Q: What is the target, and where is its site?

A: It is an E3 ubiquitin protein ligase from Hymenolepididae, possibly a single domain. The site spans short strands, neighboring loops and part of a helix. Every structure and outcome discussed here is computed, not measured.

Q: The target sequence is: MKRKYERLRKIEQSHNADEVLLAEIQDYKEQLACPTCKTHKKDAILTKCFHVFCLNCLKTRYETRNRKCPKCNATFGANDYHRIYLT

The starting design, a 92-residue minibinder, is: GNDEISEEDFEEIEKLPISEDKRETLRILYMAHRALAKERGKMSREEMIEIVEDQIQIIEILIKNAKDNPQFRRMLKKALRKYRNLLRRAKQ

Folding the sequences together gives this model.
């Protein structure tokens, strides 16, 4: 936490801030990406185990009868995954 | 306003002695609230109400399922209060 804050502060004071800021933006995009497909953003939640993924991955797993959480393997049903609006 | 989620709220989430999975859930819910608050002028009133009502129901389910995690549950209840305030403003 503190190292990240100090790094961002130095970016504001540096003339090569564009390159460092772009790297930080890419890091945020990777953190927001679904860990299963790594393509779509995390915009859905499994309400029993509290894990987040993209809606497409959860819907596909439900429809293809692979109805287990990709992280913890807990079984989920049709009413256990929900989209979260982010934009 | 007073119903906005602030950077202080995200800092609180990072300090909690909870699992990273629960921390990630809180981040998504809090970010979603901020995104919805910013969309107020671009989204129809009816669309906003429907989305916020759906997310309130999700948070209520999460609170029910989090009975053994009091610190996680407390932050979910805080999110619920913020979403209910957003709903009230959208209906006005």
């Amino acid at each position: 936490m503190k190292r990240k804050y100090e790094r961002l502060r130095k970016i504001e004071q540096s003339h090569n801030a564009d390159e460092v800021l772009l790297a930080e933006i890419q890091d945020y995009k990777e953190q927001l990406a679904c860990p299963t497909c790594k393509t779509h953003k995390k915009d859905a939640i499994l309400t029993k185990c509290f894990h987040v993924f993209c809606l497409n991955c959860l819907k596909t797993r439900y429809e293809t009868r692979n109805r287990k959480c990709p992280k913890c393997n807990a079984t989920f049903g049709a009413n256990d995954y929900h989209r979260i609006y982010l934009t | 306003g007073n119903d906005e989620i602030s950077e202080e709220d995200f800092e609180e989430i990072e300090k909690l002695p909870i699992s990273e999975d629960k921390r990630e859930t809180l981040r998504i819910l809090y970010m979603a609230h901020r995104a919805l608050a910013k969309e107020r002028g671009k989204m129809s009133r009816e669309e906003m109400i429907e989305i916020v009502e759906d997310q309130i129901q999700i948070i209520e389910i999460l609170i029910k399922n989090a009975k053994d995690n009091p610190q996680f549950r407390r932050m979910l209840k805080k999110a619920l209060r913020k979403y209910r305030n957003l709903l009230r403003r959208a209906k006005q």

How do they meet?

A: The binder's second and third helices supply most of the interface. They cover the target's Ile45, Phe50, Val52, Ile84 and Tyr85, while acidic binder residues pair with its Lys42 and Lys71. Each round is compared with the parent sequence, the best design so far.

Q: Does E39V+Q55I+N65Y make a better or a worse binder?

A: A far worse one, by prediction, with no reliable pose. The binder's Glu39 has no steady contact, but its Gln55 and Asn65 hydrogen-bond to the target backbone at Tyr85 and Thr47. Isoleucine cannot make such a side-chain bond and tyrosine is much bulkier than asparagine, though neither can be blamed individually.

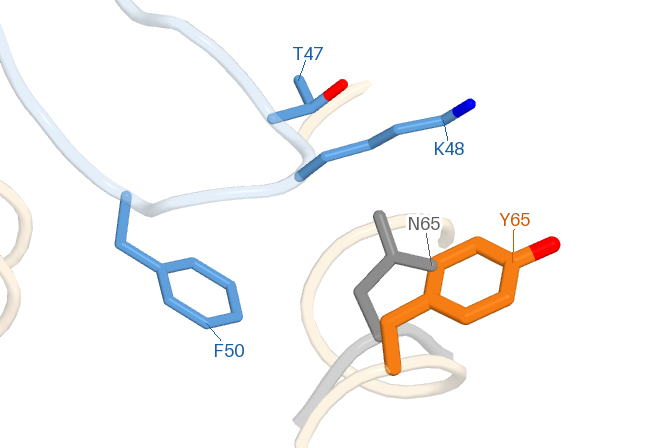
N65Y laid onto the parent's pose near the target's Thr47, Lys48 and Phe50, with the old side chain gray, the new one orange and target residues blue. These views use one predicted model apiece and draw its polar contacts as dashes; some don't hold up in repeat predictions, and the text doesn't count them.

Q: Does the F72Y variant gain or lose affinity?

A: It loses predicted affinity. Phe72, in the binder's fourth helix, rests against the target's Phe50. With tyrosine, the binder sits differently and this position has no lasting contact. The added hydroxyl may suit that nonpolar junction poorly.

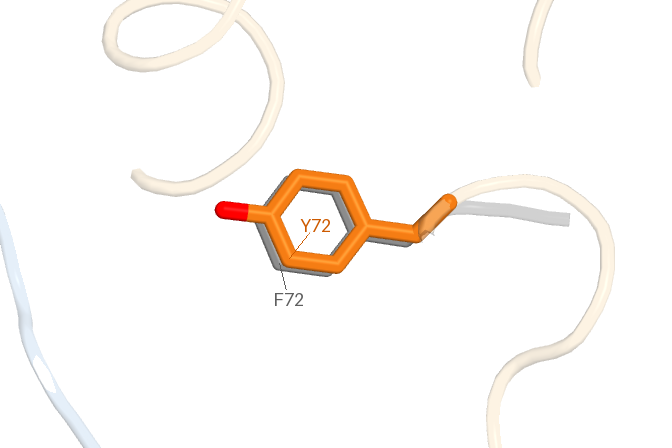
F72Y with the old binder laid onto the new pose, and no target residue close enough to draw.

Q: Could I28V give a tighter hold?

A: Yes, the modelled hold is tighter, and this becomes the parent sequence. In the second helix, Ile28 touches the target's Val52 and Ile84. Valine keeps Ile84, while the binder's Thr25 now reaches Val52. Trimming one carbon may let the helix settle more comfortably.

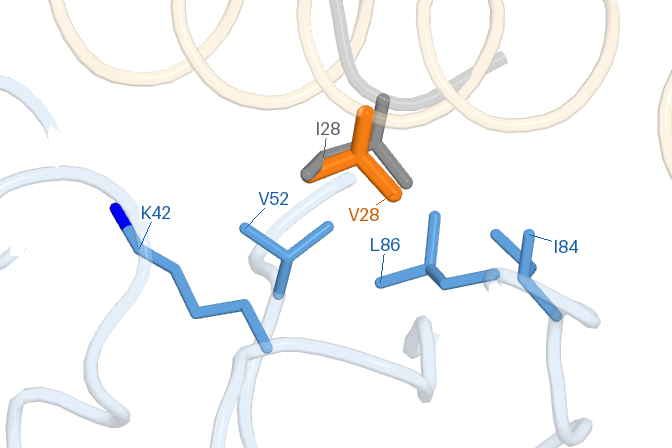
I28V with the target's Lys42, Val52, Ile84 and Leu86.

Q: After A90V, how well does it bind?

A: About as well as before, the prediction suggests, so the parent stays. Position 90 lies near the end of the fourth helix, where neither alanine nor valine makes steady contact with the target.

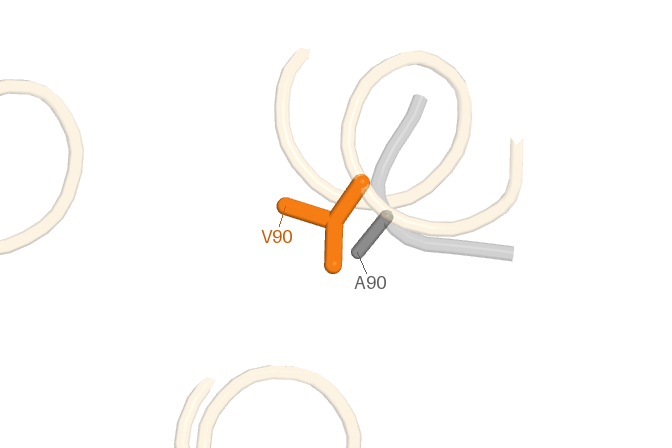
A90V, with no target residue close enough to draw.

Q: Is the binder better or worse with L62W?

A: Far worse in the prediction, and no dependable pose emerges. Leu62, in the third helix, nestles among the target's Ile45, Thr47 and Phe50. Tryptophan is also hydrophobic, but its double ring is probably too large for that space.

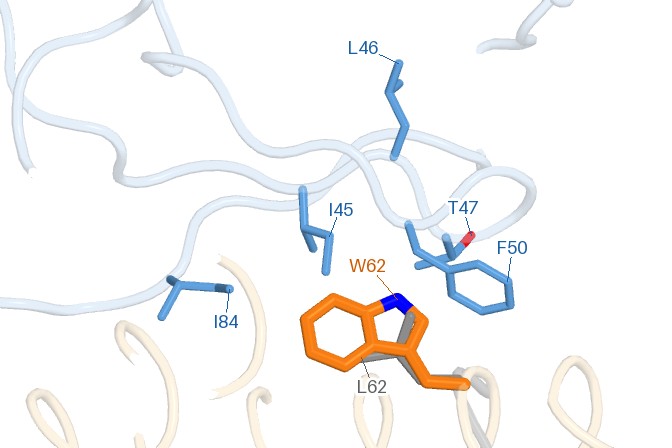
L62W laid onto the parent's pose, with the target's Ile45, Thr47, Phe50 and Ile84.

Q: Tell me whether T25F gains or loses affinity.

A: Neither; computed affinity is about the same, and the parent stays. The binder's Thr25 hydrogen-bonds to the backbone of the target's Phe50 and touches Val52. Phenylalanine gives up that bond but lies against Ile45, Phe50 and Val52. Elsewhere, the binder's Val28 reaches Val52, its Gln55 switches backbone partner from Tyr85 to Arg83, and its Glu24 loses a salt bridge to Lys71. The gains and losses seem to cancel.

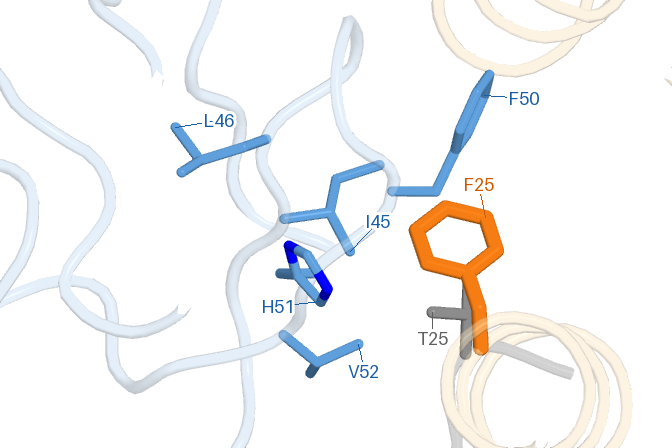
T25F with the target's Ile45, Phe50, His51 and Val52.

Q: Could L62N tighten the hold?

A: No, the predicted hold is far looser, without a settled pose. Asparagine is close to leucine in size, but would bury a polar amide against the target's Ile45 and Phe50. Taken with L62W, this suggests that the binder's position 62 needs both moderate size and nonpolar character.

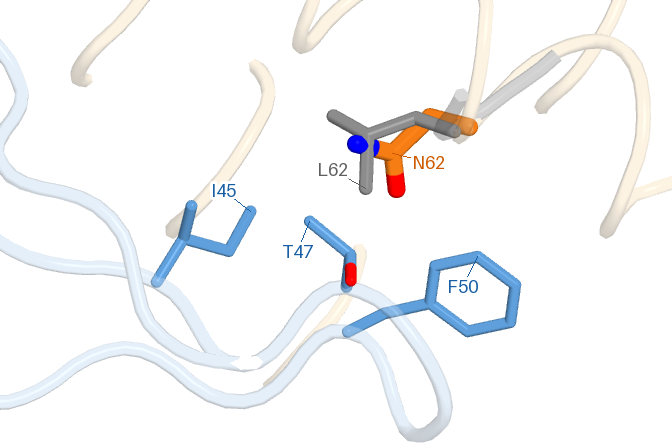
L62N laid onto the parent's pose, with the target's Ile45, Thr47 and Phe50.

Q: How well does it bind after Q55F?

A: Far less well, by prediction, and its placement becomes uncertain. Gln55, in the third helix, lies against the target's Ile84 and Tyr85 and hydrogen-bonds to the Tyr85 backbone. A phenyl ring cannot supply that bond and may also crowd the spot.

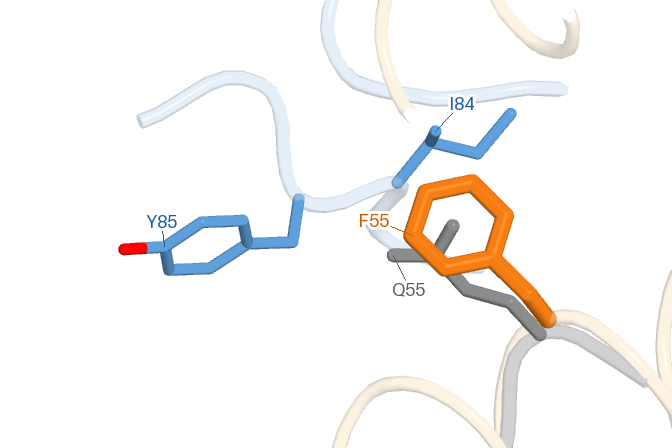
Q55F laid onto the parent's pose, with the target's Ile84 and Tyr85.

Q: Does D21G+N69K+F72Y make a better or a worse binder?

A: A far worse one as modelled, in a different pose. The binder's Asp21 hydrogen-bonds to the target's His51 and forms a salt bridge with Lys71; glycine can do neither. Gly21 and Tyr72 now only graze the target's Tyr85, and loop position 69 has no steady contact either way. F72Y is unfavorable alone, so the cost of losing Asp21 is unclear.

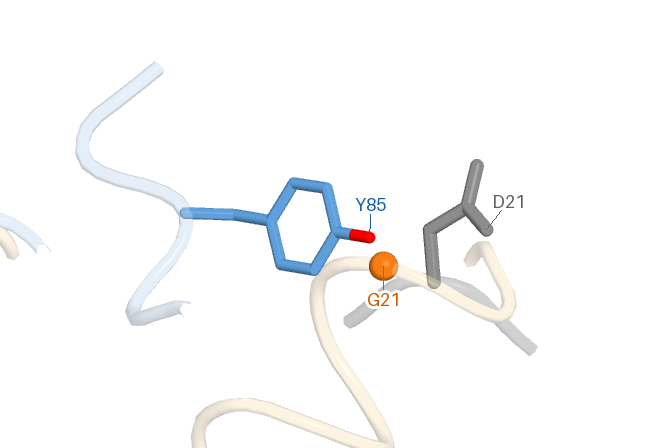
D21G with the old binder laid onto the new pose, beside the target's Tyr85.

Q: Does T25Y gain or lose affinity?

A: It is predicted to lose a great deal, with no trustworthy pose. It gives up the bond from the binder's Thr25 to the target's Phe50 backbone, but so does the tolerated phenylalanine. The likelier problem is tyrosine's hydroxyl, which may find neither room nor a partner among Ile45, Phe50 and Val52.

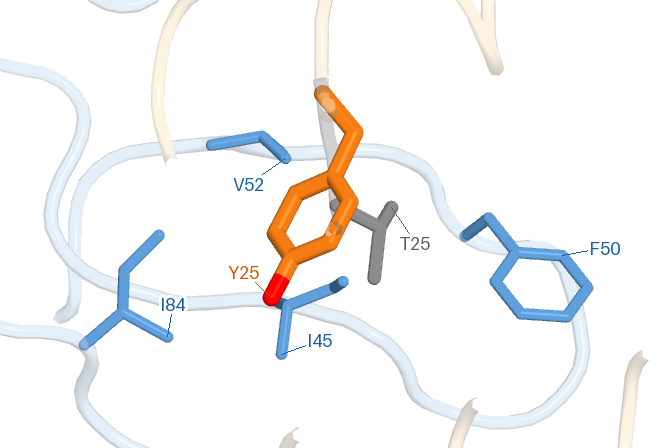
T25Y with the target's Ile45, Phe50, Val52 and Ile84.

Q: Could E24R+V28W+I58Y give a tighter hold?

A: No, the computed hold is far looser, and no clear pose forms. The binder's Glu24 has salt bridges to the target's Lys42 and Lys71, which arginine would tend to repel. Its Val28 and Ile58, against the target's Ile84 and His82, both become large rings. Charge, crowding or both could be responsible.

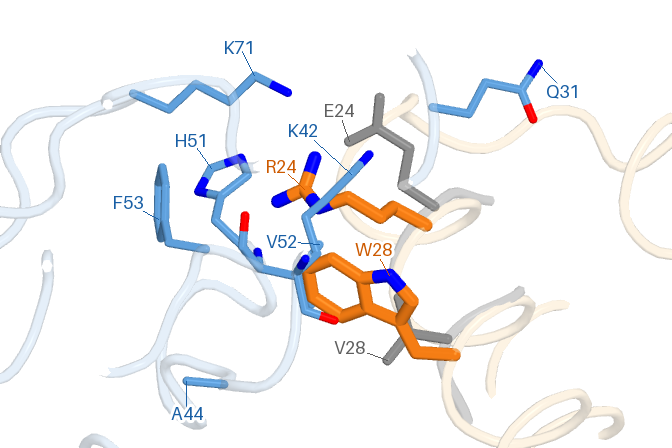
V28W and E24R laid onto the parent's pose, with target residues including Lys42, His51, Val52 and Lys71.

Q: After K22L+T25A+N85L, how well does it bind?

A: Probably better, according to the prediction, and this becomes the parent sequence. The binder's Leu22 meets the target's Phe50 as lysine does, but without a charge. Ala25 drops the backbone bond and only brushes Ile45, Phe50 and Val52. The binder's position 85 has no steady contact before or after. Elsewhere, its Leu29 reaches Ile84 and its Gln55 adds a backbone bond to Arg83, while its Glu24 loses Lys71. A closer nonpolar fit is plausible, but no single replacement can take the credit.

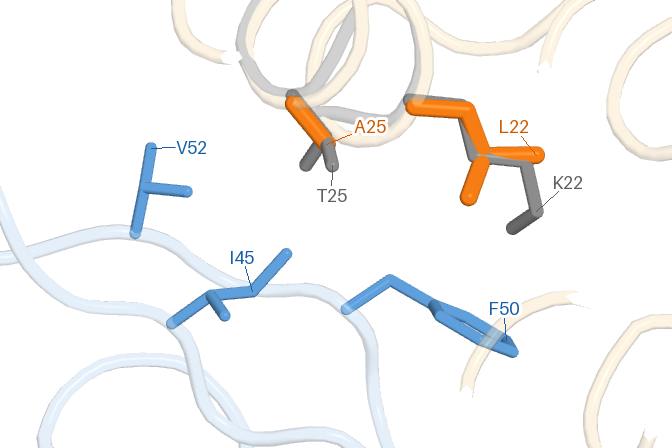
T25A and K22L with the target's Ile45, Phe50 and Val52.

Q: Is the binder better or worse with V28D+Q55W+A66L?

A: Far worse by prediction, lacking a reliable pose. Aspartate puts a charge where the binder's Val28 meets the target's Ile84. Tryptophan removes Gln55's backbone bonds to Arg83 and Tyr85, and leucine enlarges the binder's loop residue Ala66 beside Phe50. Any of these could contribute.

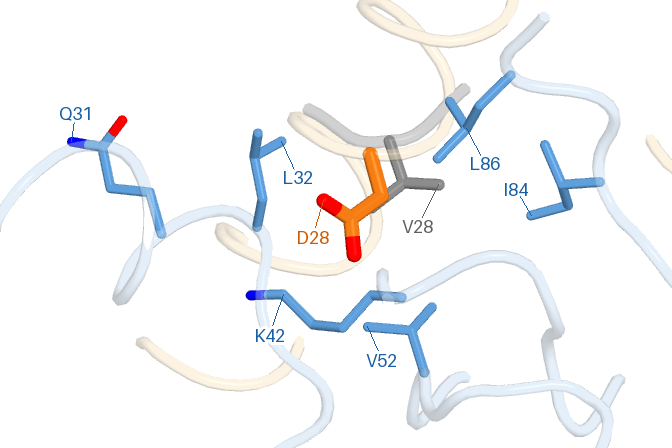
V28D laid onto the parent's pose, with target residues including Lys42, Val52, Ile84 and Leu86.

Q: Tell me whether A32E+L36M+F72L gains or loses affinity.

A: It loses much of its predicted affinity. The binder's Ala32 only skims the target's Ile84, Tyr85 and Leu86, whereas glutamate presses on them and bonds to the Tyr85 backbone. Met36 trades leucine's Tyr85 contact for a faint one with Thr87, and Leu72 keeps Phe50. The binder's Leu29 and Ala66 lose Ile84 and Phe50, respectively. The new bond may not repay those losses and a charge among nonpolar residues, though the causes cannot be separated.

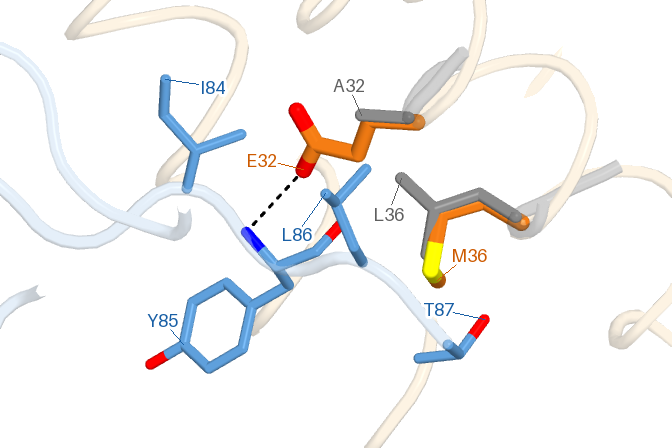
A32E and L36M with the target's Ile84, Tyr85, Leu86 and Thr87.

Q: Could A25Q tighten the hold?

A: No, the expected hold is far looser, with no definite pose. The binder's Ala25 sits lightly over the target's Ile45, Phe50 and Val52. Glutamine, like tyrosine, carries a polar group far from the backbone, probably into that greasy patch. Threonine's hydroxyl stays close in and has a backbone partner.

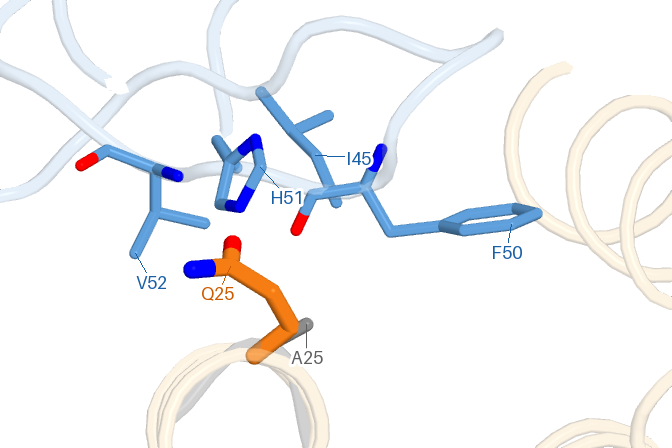
A25Q laid onto the parent's pose, with the target's Ile45, Phe50, His51 and Val52.

Q: How well does it bind after E24L+L62V+A66W?

A: Far less well in the model, which finds no convincing pose. Leucine cannot keep the salt bridge from the binder's Glu24 to the target's Lys42. Valine may underfill Leu62's place among Ile45, Thr47 and Phe50, and tryptophan may overfill Ala66's beside Phe50. Their separate effects are unknown.

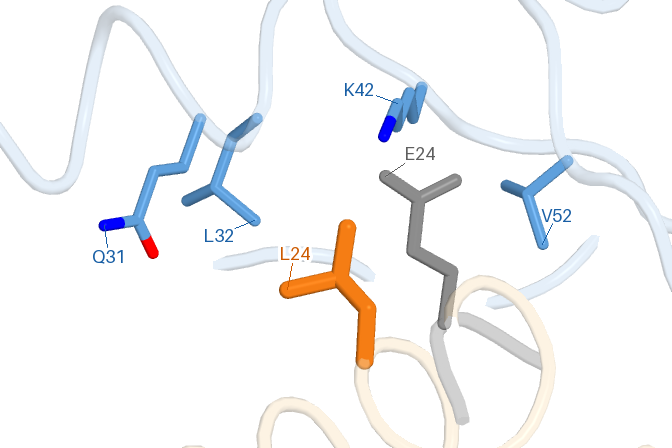
E24L with the target's Gln31, Leu32, Lys42 and Val52.

Q: Does E24I+Q55E+N65Q make a better or a worse binder?

A: A worse one, as predicted, so the parent stays. The binder's Ile24 touches the target's Lys42 and Val52 but forms no salt bridge. Glu55 touches Ile84 and keeps the Tyr85 backbone bond, but loses the one to Arg83. Gln65 keeps Phe50 but loses asparagine's bond to the Thr47 backbone. Together, these polar losses probably explain the decline.

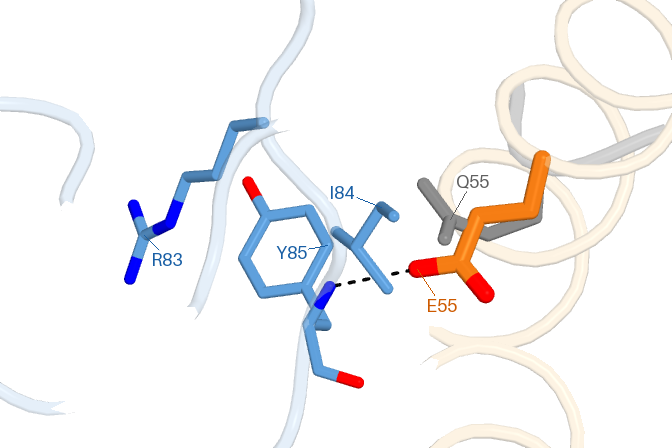
Q55E with the target's Arg83, Ile84 and Tyr85.

Q: Which design is best overall?

A: The one carrying K22L+T25A+I28V+N85L, predicted to bind far better than the start, with a confidently modelled interface.

Its sequence is: GNDEISEEDFEEIEKLPISEDLREALRVLYMAHRALAKERGKMSREEMIEIVEDQIQIIEILIKNAKDNPQFRRMLKKALRKYRLLLRRAKQ

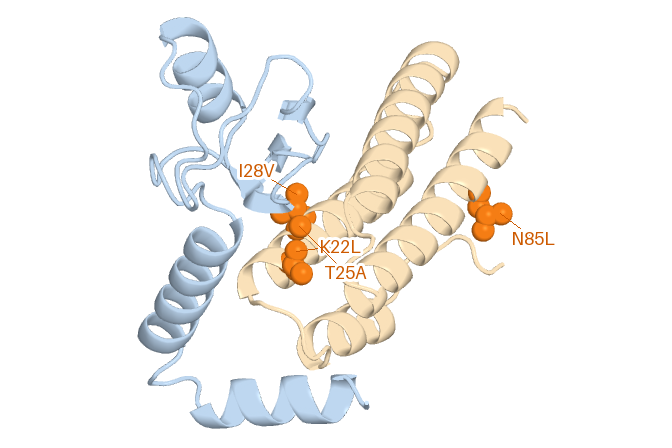
The whole final complex, with the target pale blue, the binder pale orange and side chains that differ from the start as orange spheres.

Q: What does this target want from a binder?

A: The predictions favor close-fitting nonpolar side chains around the target's Phe50: the binder's Leu62 and Phe72, each supported by single replacements, alongside Leu22 and Ala66. They prefer valine to isoleucine at binder position 28, which joins Leu29 against the target's Ile84. Position 25 carries alanine in the best design and also tolerates threonine or phenylalanine.

Among polar residues, they favor the binder's Gln55, bonded to the target backbone at Arg83 and Tyr85. The best design also keeps Asn65 against the Thr47 backbone, and Asp21 and Glu24 facing Lys71 and Lys42, although these three change only in combinations.

The predictions argue against long, polar-tipped side chains at binder position 25, phenylalanine at 55, a bulky or polar residue at 62 and tyrosine at 72. Less certainly, they discourage charges at 28 or 32 and bulk at 28 or 66.